Refining a nanobody against a Streptomyces DSBA oxidoreductase

The starting design is a 116-residue nanobody modelled against a DSBA oxidoreductase from Streptomyces, where it sits on a patch of loops and neighbouring helices. All structures and outcomes here are computed predictions, not laboratory measurements.

Target sequence, possibly a single domain: MGRADAPVVMIEYADFQCGYCGKFARDTEPELIKKYVEDGTLRIEWRNFPIFGEESEAAARAAWAAGRQGRFWEFHAAAYAQGAKEKGFGEDRLQALAREAGVADPGRFAEDLDSDAARQAVRKDQEEAYGLGATSTPSFLINGRPVAGAQPMETFTEAIEAAKQAAEGNGR

Starting nanobody: QVQLVESGGGLVQPRGSLRLSCAASGFTSSVSAVSWYRQAPGKEREMVSTIFSVGDITNYSDSVKGRFTISRDNAKNTVYLHMNSLKPEDTAVYYCNALTKDEFPWGQGTQVTVSS

Numbering runs sequentially along each chain, without an antibody scheme. The binder's CDR2 lies against target Tyr130 and the Gly133 to Thr135 loop, CDR1 meets target Ile51 and Phe52, and CDR3 reaches target Gln17, Gly19, Lys85 and Ser136. Both chains have a Phe52. Substitutions always refer to the binder, and each trial is built on and compared with the running best.

Trial 1 makes I57Y in CDR2, where the isoleucine rests against target Tyr130. The substitution is predicted to be harmless but no real gain, and the starting design stays. The new ring leans on the same tyrosine and binder Val54 picks up target Ile51, apparently to little effect.

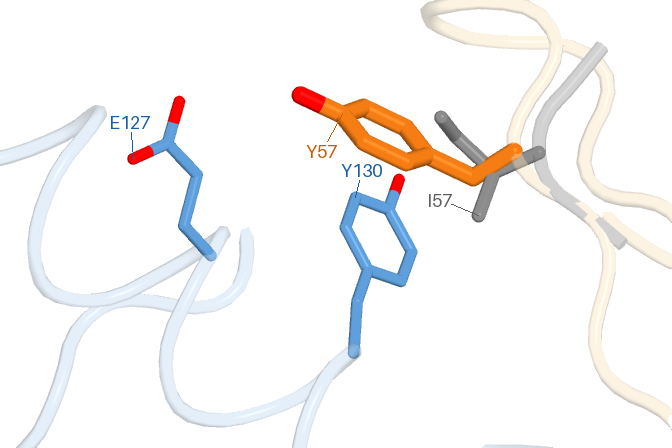
I57Y beside target Glu127 and Tyr130, with the old side chain gray, the new one orange and target residues blue. Each close-up shows one of several predicted models, with close polar atoms joined by dashes; only those that persist from model to model count as bonds in the text.

Trial 2 tests K101E in CDR3. The lysine hydrogen-bonds to target Gln17, lies against target Phe52 and pairs its backbone with target Gly19. Predicted affinity decreases sharply, and no reliable pose emerges. A second negative charge next to binder Asp102, itself near target Glu86, may be poorly tolerated.

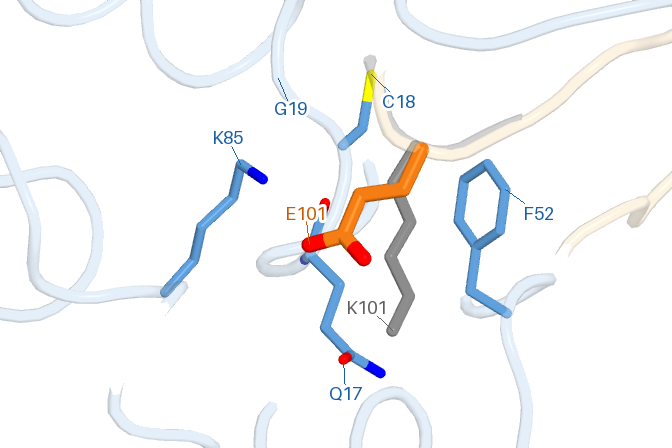
K101E overlaid on the earlier pose, near target Gln17, Gly19, Phe52 and Lys85.

Trial 3 combines G55S/I57Y. Binder Gly55 has no stable contact, while Ile57 touches target Tyr130. The modelled interface improves, making this the running best. Both new residues pack against Tyr130 and hydrogen-bond to it, Tyr57 through the target's backbone, although binder Asn59 loses its bond to target Ala134. Since I57Y alone changed little, the serine probably makes the difference, perhaps in cooperation with the tyrosine.

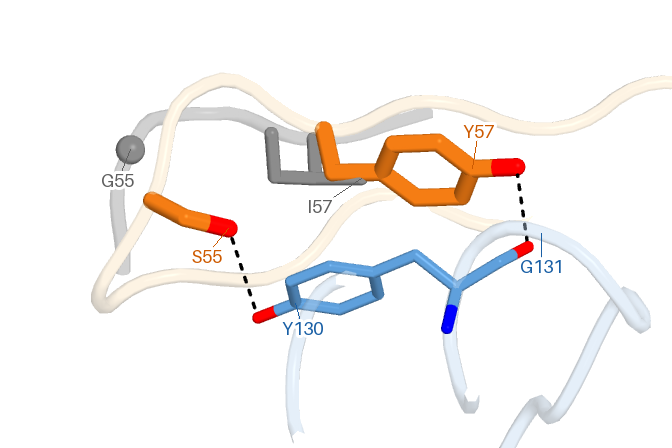
G55S/I57Y beside target Tyr130 and Gly131.

Trial 4 introduces S32N/N59L/L99A. Binder Ser32 contacts target Ile51 and Phe52, Asn59 grazes target Gly133, and Leu99 sits against target Phe52 and Ser136. The set is predicted to be very harmful and leaves the binder without a dependable placement. Crowding at 32 or lost hydrophobic packing at 99 could be responsible, but the effects cannot be separated.

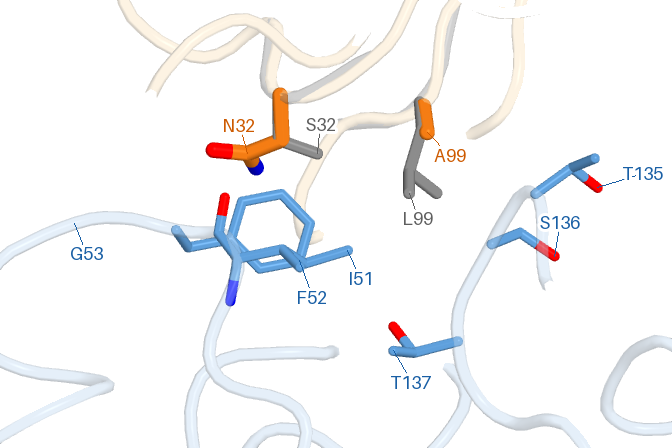
S32N and L99A overlaid on the earlier pose, near target Ile51, Phe52 and Ser136.

Trial 5 makes S32G alone, removing the CDR1 side chain that meets target Ile51 and Phe52. Predicted affinity increases greatly, and the glycine is carried forward. It only brushes those residues, but binder Leu99 now reaches target Tyr20 and Ile51. Removing the serine plausibly lets the neighbouring surface settle closer.

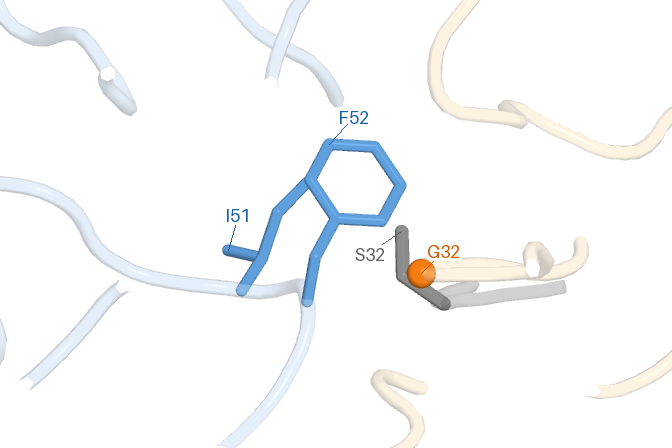
S32G beside target Ile51 and Phe52.

Trial 6 tries G32W/F52W/N59L. Besides replacing that glycine, it alters binder Phe52, which nestles among target Phe49, Ile51, Tyr130 and Thr135, and Asn59, now bonded to the backbone of target Gly133. The modelled interface deteriorates severely, with no trustworthy pose. Two tryptophans may be too bulky here, and leucine cannot form a side-chain hydrogen bond.

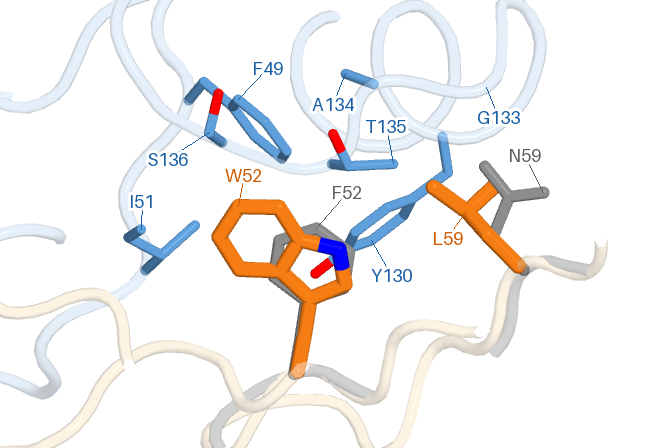
F52W and N59L overlaid on the earlier pose, near target Phe49, Ile51, Tyr130 and Gly133.

Trial 7 isolates F52W, replacing the ring held by target Phe49, Ile51, Tyr130 and Thr135. This is expected to hurt, though less than the triple substitution. Tryptophan keeps those partners and adds target Ala134 and Ser136, but binder Thr50 loses target Thr135. The larger ring may wedge the surfaces apart, so touching more residues need not mean fitting better.

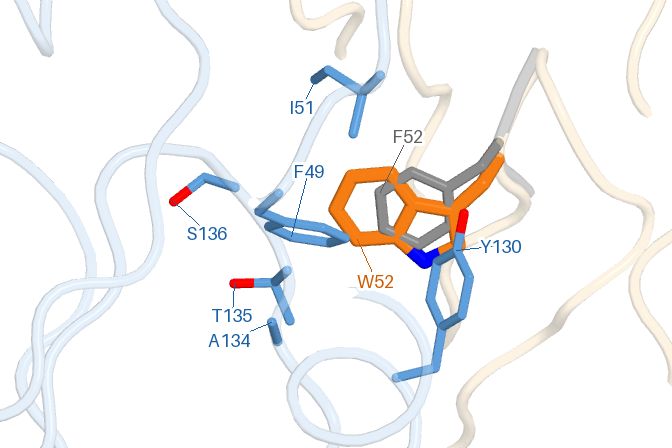
F52W among target Phe49, Ile51, Tyr130 and Ala134 to Ser136.

Trial 8 makes G32N/D102V/F104Y. Binder Gly32 skims target Ile51 and Phe52, Asp102 forms a salt bridge with target Lys85, and Phe104 packs against target Tyr20 with a backbone hydrogen bond. Predicted affinity drops steeply, and the binder's position becomes uncertain. Refilling the space at 32 and removing the salt bridge are both plausible causes.

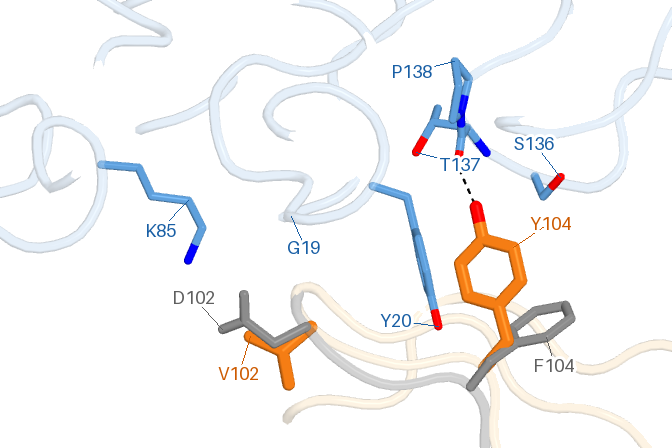
D102V and F104Y near target Tyr20, Lys85 and Thr137.

Trial 9 pairs S35T/Y57L. Binder Ser35 lightly touches target Thr135, and Tyr57 both packs on and hydrogen-bonds to target Tyr130. The pair is predicted to be strongly harmful. Threonine remains a marginal contact, while leucine keeps the packing without the bond, and binder Asn59 loses its bond to target Gly133. Weaker polar anchoring of CDR2 may contribute, though the threonine could also matter.

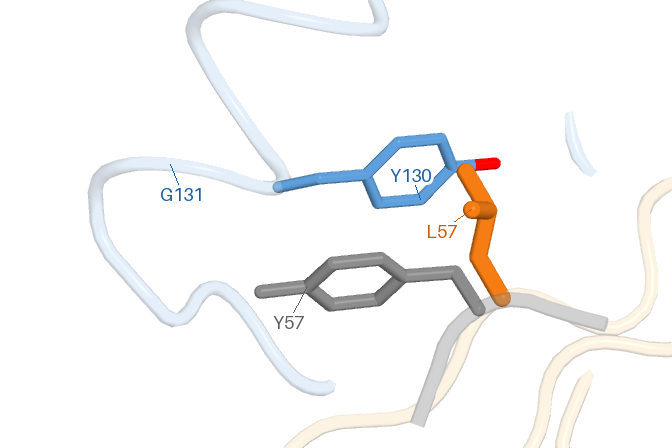
Y57L beside target Tyr130 and Gly131.

Trial 10, F52Y/F104Y, adds hydroxyls to binder Phe52, in its largely hydrophobic pocket, and Phe104, against target Tyr20. The modelled interface deteriorates. Binder Tyr52 and Tyr104 bond to the backbones of target Ala134 and Thr137 respectively, but position 52 loses target Ile51 and Thr135. Binder Met47 and Thr50 also leave Thr135, and Tyr57 loses its hydrogen bond. The new bonds seem not to repay the disturbed fit.

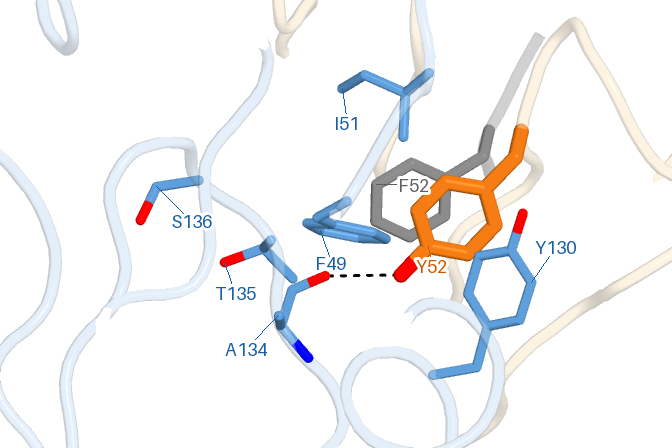
F52Y among target Phe49, Ile51, Tyr130, Ala134 and Thr135.

Trial 11 tests F52M/T100I, changing the same pocket residue and a CDR3 threonine that grazes target Phe52. Together they are expected to hurt badly. Methionine keeps the pocket contacts except target Phe49, and isoleucine stays peripheral. Binder Tyr57 replaces Met47 against target Thr135, while Leu99 loses its packing on target Tyr20 and Phe104 its bond there. CDR3 may be seated less well.

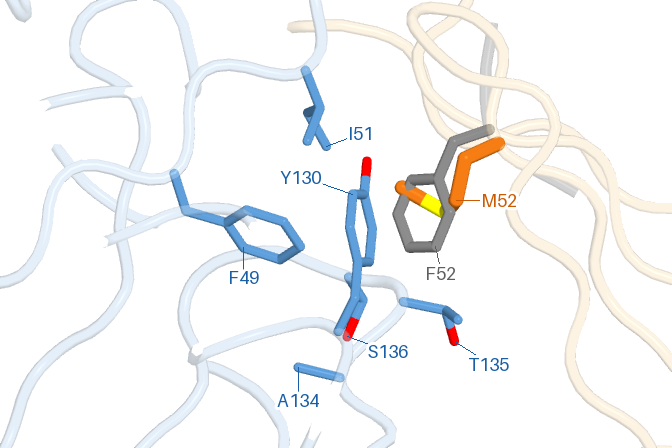
F52M among target Phe49, Ile51, Tyr130 and Thr135.

Trial 12 makes F52M/L99F/K101Q. Alongside the pocket residue, it changes binder Leu99, against target Tyr20, Ile51 and Ser136, and Lys101, bonded to target Gln17 and Gly19. The combination is predicted to be helpful and becomes the running best. Binder Phe99 keeps leucine's partners and adds target Phe52 and Thr137, while Gln101 preserves lysine's contacts without its charge. Met52 sits as in the previous trial, and the Met47 contact and Phe104 bond again disappear. Broader aromatic packing at 99 is a plausible source of the gain, but no variant isolates it.

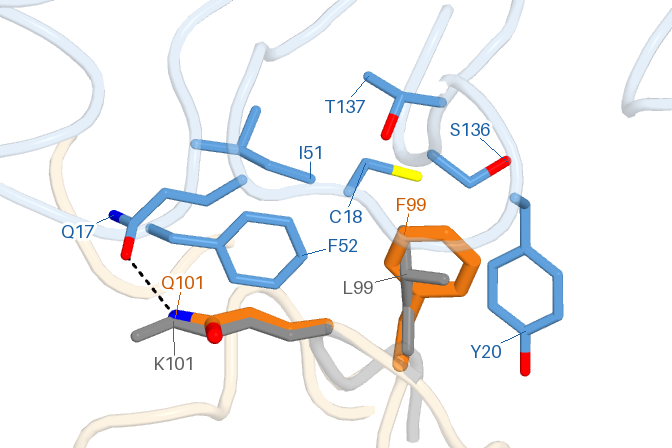
L99F and K101Q near target Gln17, Tyr20, Ile51, Phe52 and Thr137.

Trial 13 introduces S30G/G32D/D102T. Binder Ser30 and Gly32 both brush target Phe52, and Asp102 pairs with target Lys85. Predicted affinity decreases markedly, with no credible pose. Placing a charge beside hydrophobic residues while removing a salt bridge could explain this, though neither is tested alone.

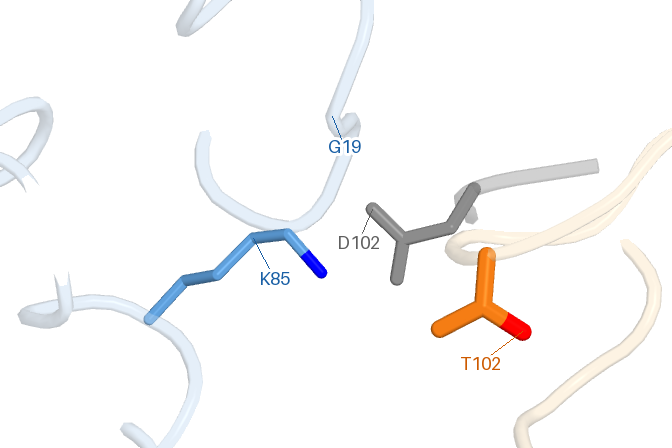
D102T overlaid on the earlier pose, near target Gly19 and Lys85.

Trial 14 tries M52L/S53G/Y57H. Binder Met52 contacts target Ile51, Tyr130 and Thr135, Ser53 has no lasting partner, and Tyr57 bonds to Tyr130 and touches Thr135. The modelled interface deteriorates greatly. Leucine trades Ile51 for target Phe49, glycine stays out of contact, and histidine retains only packing on Tyr130, which binder Ser55 no longer packs against. The hold on that tyrosine appears to loosen.

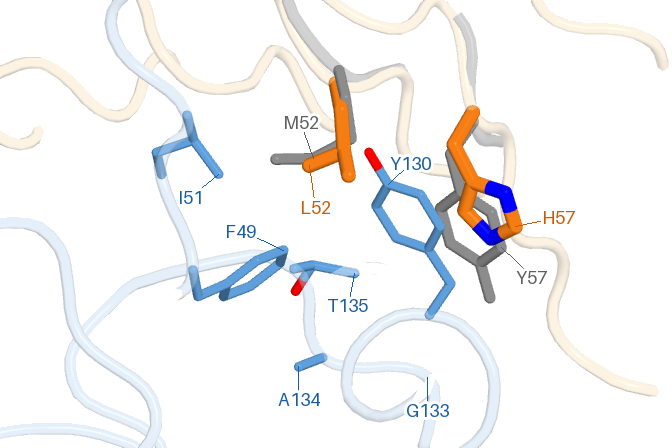
M52L and Y57H near target Phe49, Ile51, Tyr130 and Thr135.

Trial 15 makes S55R/T100V/E103I. Binder Ser55 hydrogen-bonds to target Tyr130, while Thr100 and Glu103 skim target Tyr20. The set is expected to hurt considerably. The pose shifts, leaving Arg55 against target Ile11 and near the similarly charged target Arg47. Val100 grazes target Gly133, Ile103 has no stable partner, and binder Tyr57 loses its bond and its Thr135 contact. Arginine may not fit the serine's place, though the other substitutions could contribute.

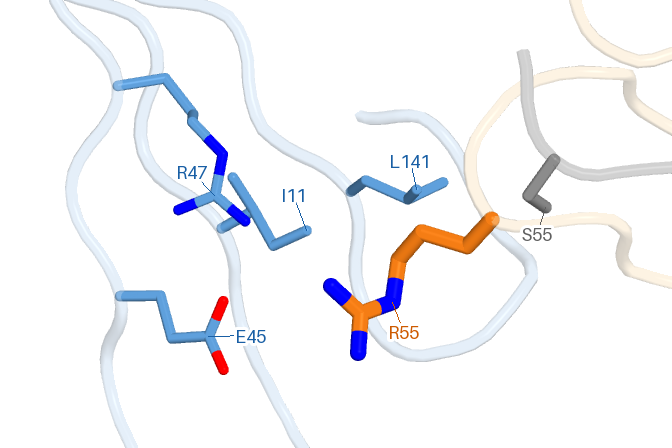
S55R near target Ile11, Glu45, Arg47 and Leu141, with the old binder overlaid on the new pose.

Trial 16 pairs V31Q/S55I, replacing a CDR1 valine in slight contact with target Ile51 and Phe52, and the serine bonded to target Tyr130. Predicted affinity falls a long way. Binder Gln31 and Gly32 gain bonds to the target backbone at Phe52 and Ile51, but Ile55 only packs on Tyr130, and Tyr57 leaves target Thr135. Losing the serine's hydrogen bond may outweigh the additions.

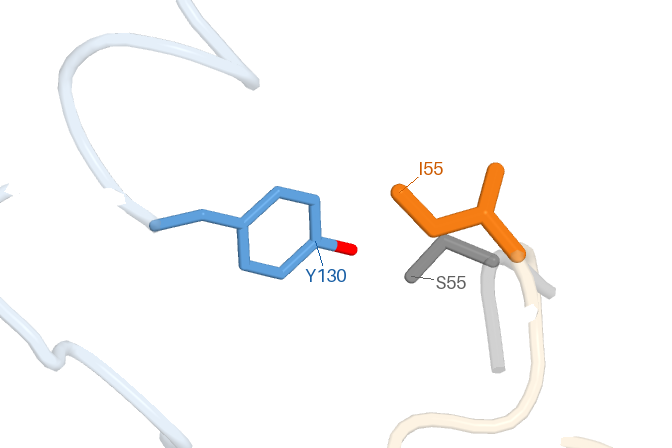
S55I beside target Tyr130.

The best design overall comes from trial 12 and carries S32G/F52M/G55S/I57Y/L99F/K101Q. Its interface is modelled with confidence, and its predicted affinity is far above that of the start.

Final nanobody: QVQLVESGGGLVQPRGSLRLSCAASGFTSSVGAVSWYRQAPGKEREMVSTIMSVSDYTNYSDSVKGRFTISRDNAKNTVYLHMNSLKPEDTAVYYCNAFTQDEFPWGQGTQVTVSS

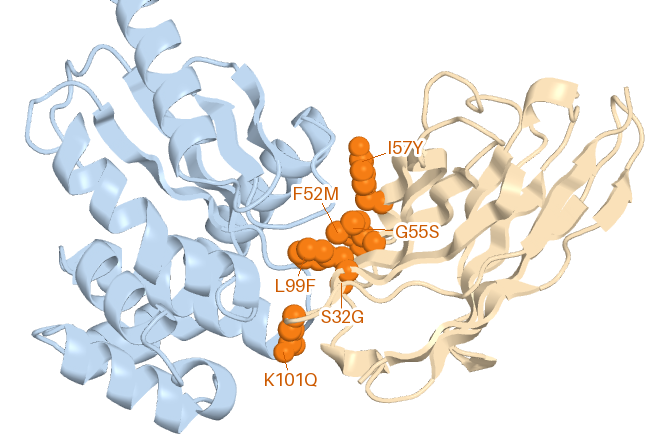
The final complex, with the target pale blue, the binder pale orange and side chains that differ from the start as orange spheres.

For this target, the predictions favor glycine at binder position 32, leaving room near target Ile51 and Phe52, and a large hydrophobic residue at 99, with phenylalanine spanning target Tyr20, Ile51, Phe52, Ser136 and Thr137. They favor Ser55 and Tyr57 together, packing and hydrogen-bonding at target Tyr130. Binder position 52 suits a moderately sized hydrophobic residue, either phenylalanine or, alongside Phe99 and Gln101, methionine. Position 101 suits glutamine or lysine bonded to target Gln17, and every running best retains Asp102 opposite target Lys85. The clearest things to avoid are glutamate at 101 and tryptophan at 52. Larger residues at 32, tyrosine at 52 and loss of the polar contacts at 55, 57 or 102 also look unfavorable, although that evidence comes mostly from combined substitutions.